# Mutating a minibinder against a nucleotidyltransferase domain

The target was a nucleotidyltransferase domain-containing protein from the PVC group: MVAEPFFDAGLGEASGRYTVCTHSQPGYELVHGVTMSSASISEHVMVAAVASLRQCPDVEAAYLLGSAAANRLRGDSDVDVAILPIRGMEISAERRIALTGELAGIFSRPVDLGVLSTRNVVYAKEAITKGRILFARDPIVIARFAMLVLSMYASLQEARREVLRAYAA

The starting binder had 77 residues: QNFFAEALDSFQKYHSPGMSAKTIILIVFKVIKQFKGGGIPVDVDETLEKLKAYLKKRSPDDEYEEIIASFAKELKQ

Computed backbone of the complex, before any changes:
């Protein structure tokens, strides 16, 4: 199995067109081109998204998920975004709809917005292990959240293995 | 100074007694990788030194140096 190459995630399009991060020895340059099989969000769109999120008083951090996080956007696929609320705050349904619409305008694509919490550890674990940090207000807060989620997930997996072992006996 | 040290102190309040040193190391490694991918500066050497100090206090008889060294090498590539 070929190990996946490590690229500088976050290299965006210079002019709103996708730039494919080509492989091989990284003597290559980023080229302004689009393949039908992969695309990345341009830098100026990412800057606009971050600026919008930074202005939201109820958002601690945001993550890209899915194909956007992997620089593999295709056609009109959704941009998957997960937000972490400021501690002690909830994101109302009305607020969630407004944020989704604003981000969809910025990305010029449909946005699927999820809310992170320890109440859905599997979803949060996906954001932490496979997502890309789009915006973070305080690194200490998101480091604590990530460690907590991953420890809760590890405990969940251990409990599941105990059940499966007992059931198989 | 080092936000990972503060996070690590908070972390030991959850599921710490039964969690293996290897699992703790993997958790810290994944968080560092995500931060680097997001462009958040991480002092990897200082963070791994604090992790070693924490593990020595928590699990003084465990052998984890090879695992940490392997991750340090991967994080610096």

The site was largely helical and hydrophobic. The binder's first helix lay against target Pro139, Ile140, Ala143, Arg144 and Met147, while its second reached Ala146, Leu150 and a strand carrying Ile133. Below, residues numbered above 100 belong to the target, and all others to the binder unless stated. All structures and changes in binding came from computation, not experiment.

## Design 1: F29Y

Phe29, in the second helix, made no lasting target contact. Tyrosine was predicted to be advantageous, and this design became the current lead. Tyr29 made no such contact either, but Gln34 gained a hydrogen bond to the Gly131 backbone, suggesting an indirect effect.

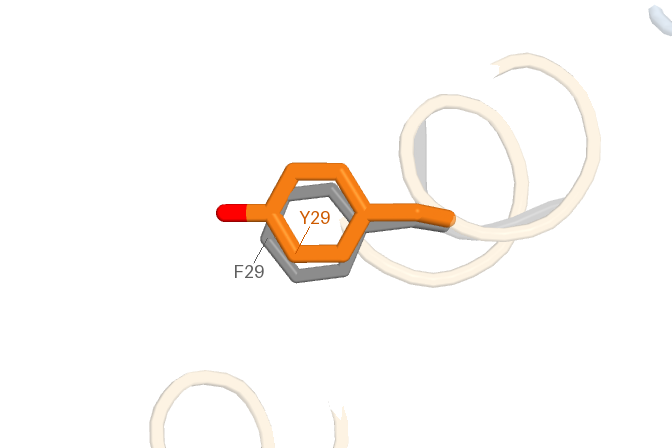
F29Y, with the old side chain gray and the new orange; target residues, blue in these close-ups, are too distant to appear. Dashes in these pictures mark polar contacts in a single prediction; only those that persist from model to model count as bonds in the text.

## Design 2: F3L+S10A+S16A

Phe3 rested on Pro139 and Ile140, Ser10 hydrogen-bonded to Arg144, and loop residue Ser16 grazed Ser151 and Ser155. Predicted affinity fell. Leu3 kept the same partners, while Ala10 lost the hydrogen bond and Ala16 brushed only Ser155. Leucine may cover less surface than phenylalanine, but the mutations' effects could not be separated.

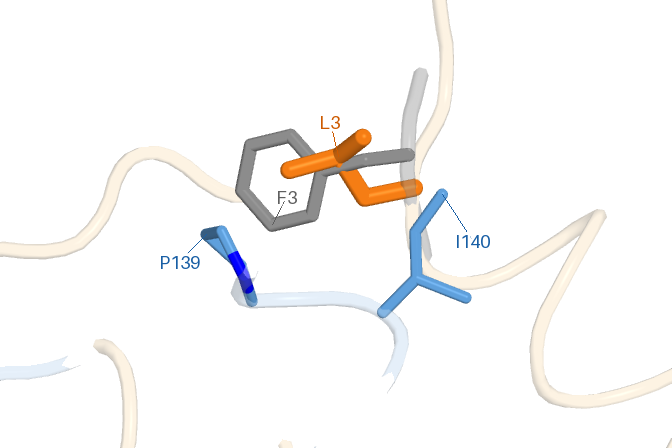
F3L beside target Pro139 and Ile140.

## Design 3: L8S+I27V

Leu8, in the first helix, skimmed Met147; Ile27, in the second, met Met147, Leu150 and Ser151. The modelled interface deteriorated sharply. Ser8 lost contact, Val27 reached only Leu150, and Phe3 left Pro139 and Ile140 for Ala143. Shrinking both side chains probably loosened the hydrophobic packing around Met147.

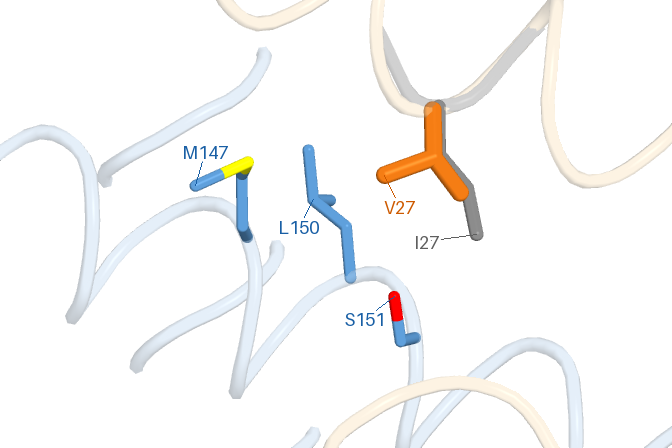
I27V with target Met147, Leu150 and Ser151.

## Design 4: G38S

Gly38, late in the second helix, lay just within reach of Ile133. Predicted affinity rose with serine, making this the current lead. Ser38 nestled against Ile133 and hydrogen-bonded to its backbone, apparently outweighing a lost contact between Ile40 and Pro139. A small hydroxyl group is well suited to an exposed strand edge.

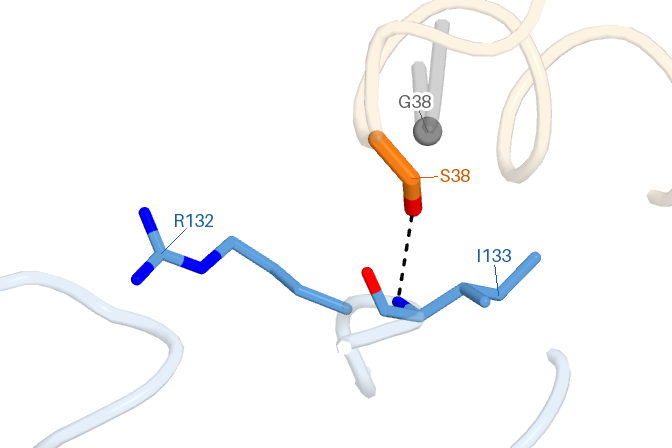
G38S beside target Arg132 and Ile133.

## Design 5: T23S

Thr23, in the second helix, brushed Ala154. Serine was predicted to be tolerated, without displacing the current lead. The faint contact disappeared, so it probably contributed little.

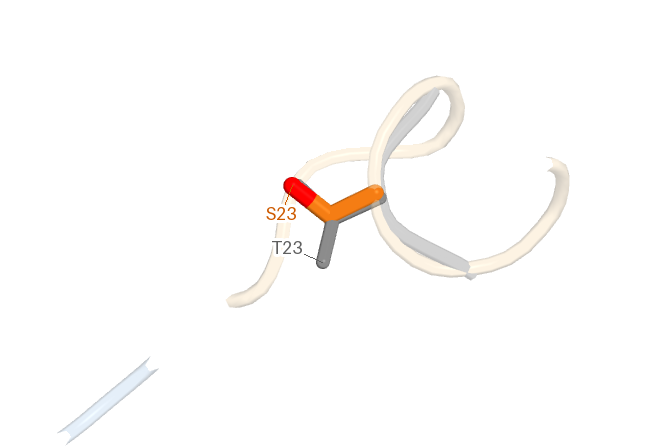
T23S, with no target residue near enough to draw.

## Design 6: L8Y+F11Y+I27L

Leu8 grazed Met147, Phe11 lay against Met147 and Ser151, and Ile27 touched both of these and Leu150. The combination was predicted to be severely damaging. The binder shifted: Tyr8 had no steady partner, Tyr11 moved to Leu150, Ser151 and Ala154, and Leu27 kept only Leu150. All three positions had thus left Met147, a plausible cause.

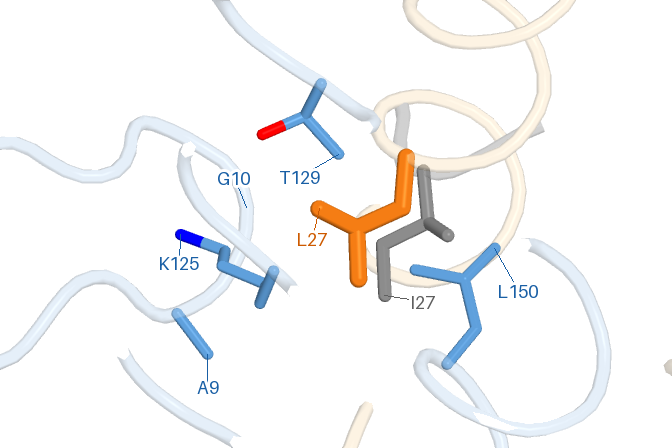
I27L near target Lys125, Thr129 and Leu150.

## Design 7: K13Q

Lys13, in the first helix, had no steady target partner. Glutamine left predicted affinity essentially unchanged, and the current lead stood. Gln13 also stayed free, so the charge here seemed unimportant.

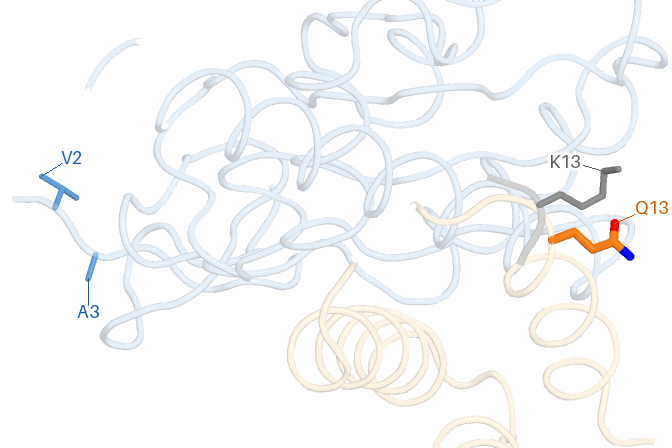
K13Q with target Val2 and Ala3.

## Design 8: L26K

Leu26, in the second helix, did not engage the target. The model tolerated lysine without benefit, and it was not retained. Lys26 also lay outside the interface, where water could presumably accommodate its charge.

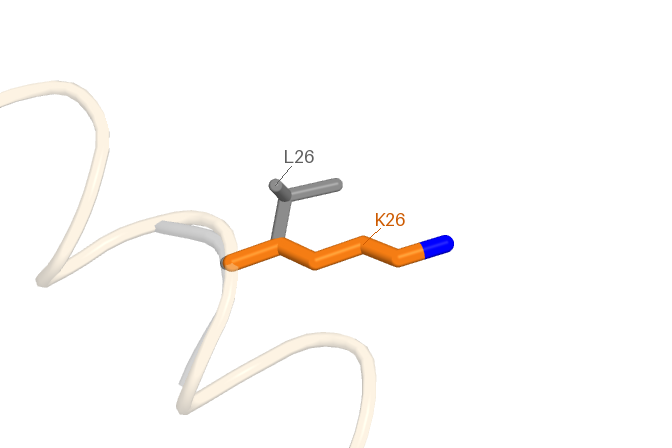
L26K, with no target residue in drawing range.

## Design 9: S10N+Y14R+G37N

In the first helix, Ser10 now leaned on Arg144 without a hydrogen bond, and Tyr14 touched Leu148; Gly37, in the second, had no partner. The modelled interface improved, and all three mutations entered the current lead. Asn10 stayed against Arg144, while Arg14 and Asn37 formed no lasting contacts. The contacts did not explain the gain.

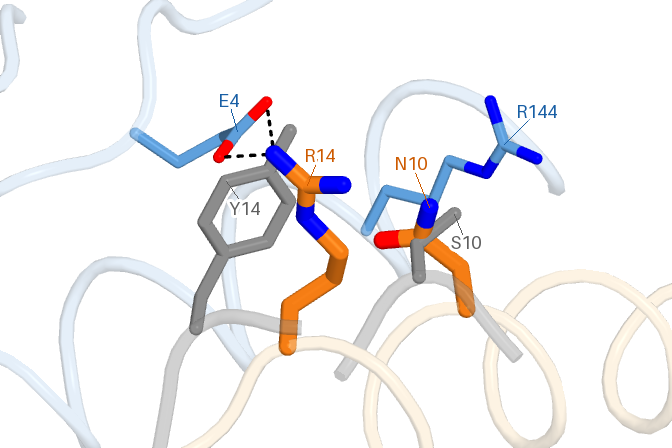
Y14R and S10N with target Glu4 and Arg144.

## Design 10: R14M+M19L

Arg14 was free of the target, and Met19, in the loop between the first two helices, touched Ser151. Predicted affinity was lower for this pair. Met14 reached Leu148, and Leu19 met Ser151 and Ala154, but the binder shifted and Val31 lost Met147. Peripheral gains may have come at the expense of central packing.

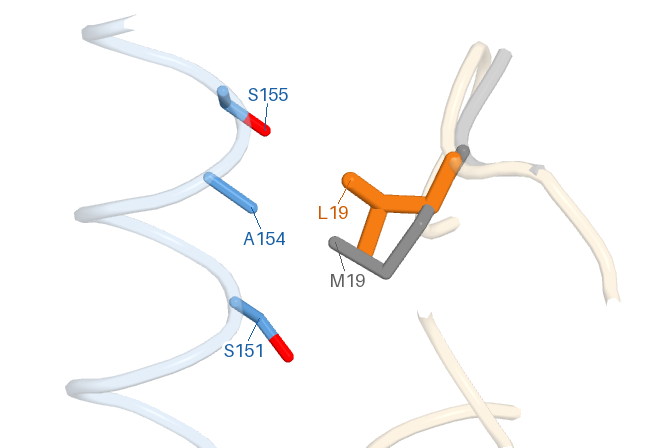
M19L beside target Ser151, Ala154 and Ser155.

## Design 11: A21P+I27V

Ala21, early in the second helix, had no target partner, while Ile27 sat against Met147 and Leu150. The modelled interface deteriorated. Pro21 stayed clear, Val27 kept both partners, and His15 gained Leu148, so the contacts offered no clear explanation. Valine may have filled the space less well, or proline may have altered the helix.

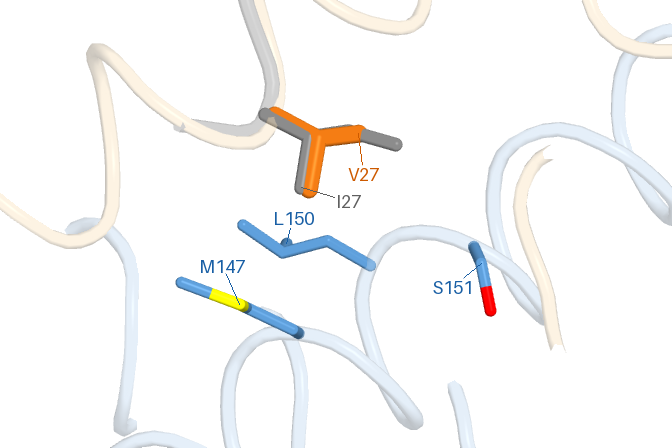
I27V near target Met147, Leu150 and Ser151.

## Design 12: F4M+I40Y

Phe4, in the first helix, touched Met147; Ile40, in the loop after the second, touched Ile133. Together the mutations were predicted to be advantageous, and both joined the current lead. Met4 lay against Ala143, which Val31 now also reached. Tyr40 spanned Ile133 and Pro139 and hydrogen-bonded to the Ala136 backbone. A hydrophobic ring with a polar tip plausibly suited this spot, though neither mutation was tested alone.

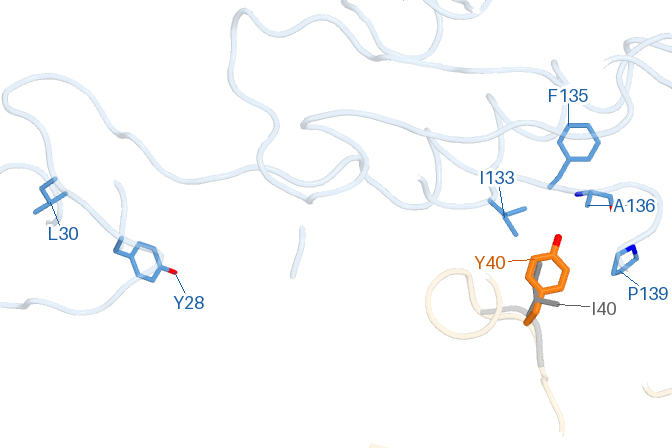
I40Y among target Ile133, Phe135, Ala136 and Pro139.

## Design 13: L8I+F11L+I27L

Leu8 lightly touched Met147, Phe11 rested on it, and Ile27 bridged Met147 and Leu150. Despite the conservative chemistry, predicted affinity dropped. Ile8 and Leu11 contacted Met147, but the binder shifted, Leu27 and Ala7 lost Met147, and Lys30 lost Leu150. New interactions, including a salt bridge from Glu6 to Arg144, did not compensate. Side-chain shape seemed to matter as well as hydrophobicity.

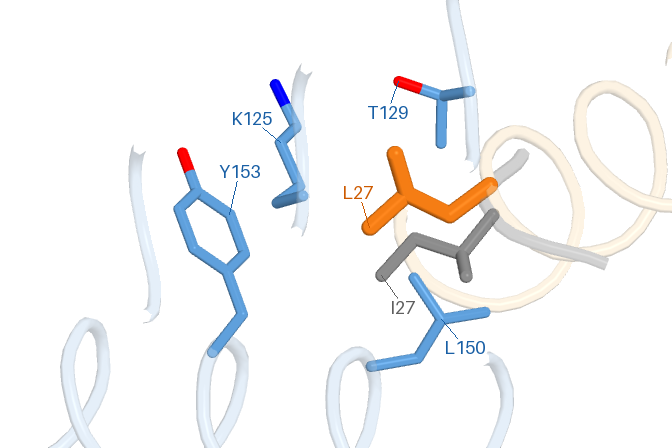
I27L with target Lys125, Thr129, Leu150 and Tyr153.

## Design 14: L8E+T23K+I27M

Leu8 and Thr23 made glancing contacts with Met147 and Ala154 respectively, while Ile27 lay on Met147 and Leu150. Predicted affinity was far lower. The binder adopted a different pose, with Glu8 free, Lys23 against Met147, and Met27 against Ala143, Ala146 and Met147. Charges beside a hydrophobic patch, or methionine's longer reach, may have disfavored the earlier arrangement.

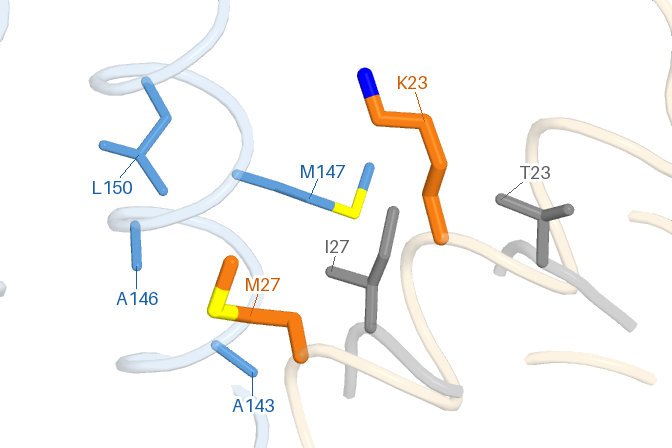
I27M and T23K with target Ala143, Ala146, Met147 and Leu150.

## Design 15: V31P+F35R

In the second helix, Val31 contacted Ala143, Ala146 and Met147, while Phe35 sat among Ile133, Pro139, Ile142 and Ala143. The pair was predicted to be highly damaging. The binder could not be placed reliably, leaving its contacts unknown. Proline disrupts helices and arginine is costly to bury among nonpolar residues, so either could have been responsible.

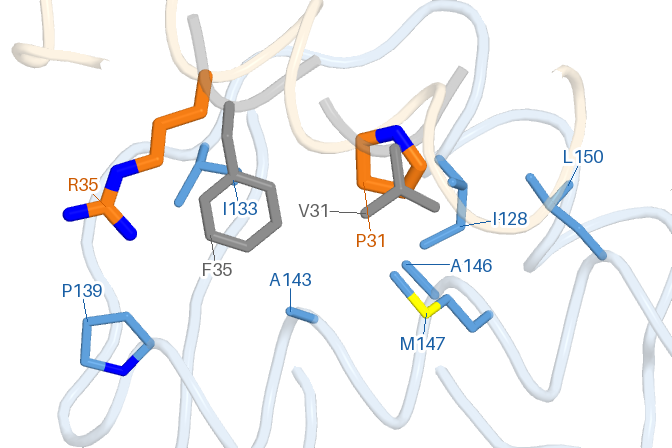
F35R and V31P overlaid on the earlier pose, near target Ile133, Pro139, Ala143 and Met147.

## Design 16: V31I+F35Y+S38A

Val31 and Phe35 occupied the hydrophobic surface around Ala143, and Ser38 hydrogen-bonded to the Ile133 backbone. The modelled interface deteriorated greatly, and no trustworthy binding pose emerged. Isoleucine and tyrosine may have crowded a close fit, while alanine lacked the hydroxyl for that hydrogen bond; their separate costs remained unknown.

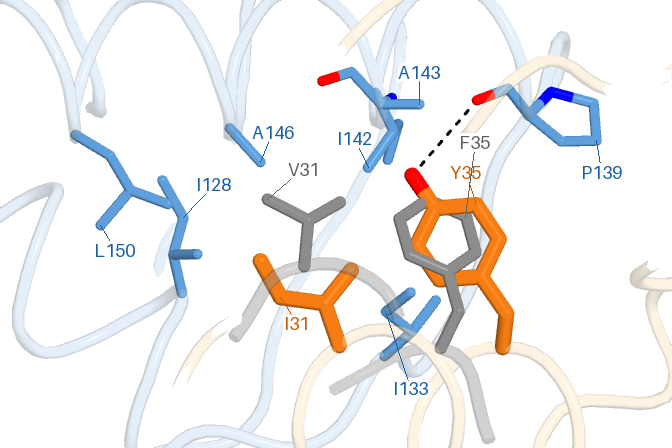
F35Y and V31I near target Ile133, Pro139, Ile142 and Ala146.

## Design 17: N10W

Asn10 lay against Arg144. Tryptophan was predicted to be tolerated but no better, so the current lead was kept. Trp10 touched Arg144 and Leu148, while Phe11 and Ile27 gained Ser151. The extra contact apparently added little at this edge of the site.

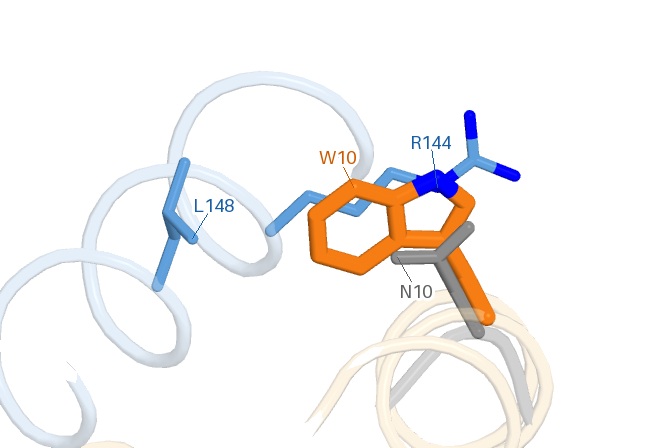
N10W beside target Arg144 and Leu148.

## Design 18: N10D

Asn10, still against Arg144, was replaced by aspartate. Predicted affinity held about level, and asparagine was retained. Asp10 touched Arg144 without forming a salt bridge, which may explain why the opposite charges brought no benefit.

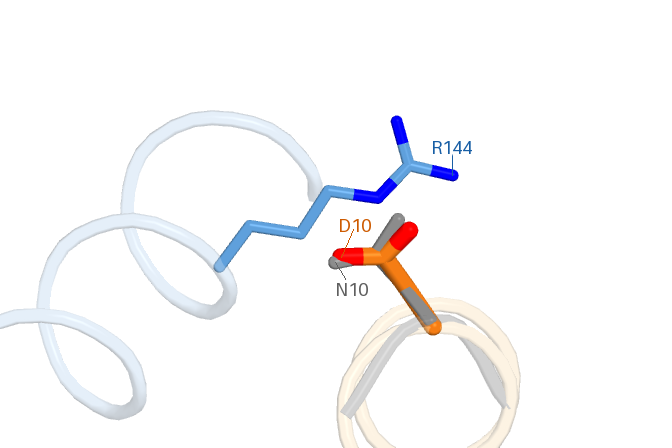
N10D beside target Arg144.

## What the target wants from a binder

Design 12, carrying F4M+S10N+Y14R+F29Y+G37N+G38S+I40Y, was the best overall, with a confidently modelled interface and much higher predicted affinity than the start.

Its sequence was: QNFMAEALDNFQKRHSPGMSAKTIILIVYKVIKQFKNSGYPVDVDETLEKLKAYLKKRSPDDEYEEIIASFAKELKQ

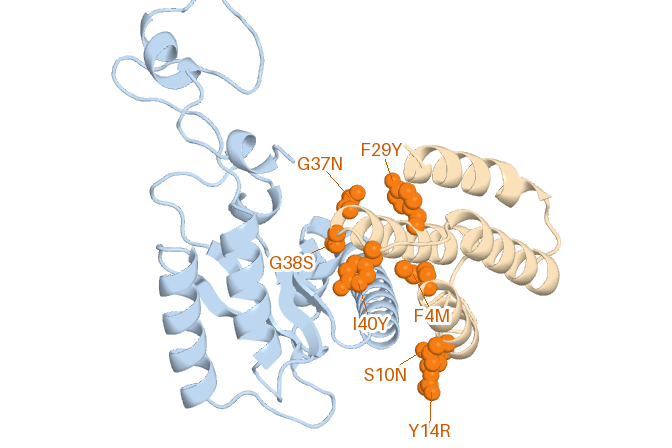
The final complex, with the target pale blue, the binder pale orange and side chains that differ from the start as orange spheres.

The predictions favored a closely fitted hydrophobic center: Ala7, Phe11, Ile27 and Val31 around target Met147, Phe35 between Ile133 and Ala143, and Phe3 and Met4 toward Pro139 and Ala143 respectively. Beside it, they favored side chains able to hydrogen-bond to the target backbone: Gln34 to Ala127, Ile128 and Gly131, small Ser38 to Ile133, and aromatic Tyr40 to Ala136. Tyr29 seemed to help indirectly, while positions 10, 13, 23 and 26 accepted single substitutions with little effect.

The predictions disfavored every design that altered Ile27, or Val31 and Phe35, even conservatively, although these mutations were never tested singly. They argued against putting proline or charge into the hydrophobic center, and against gaining peripheral contacts at the cost of the fit around Met147.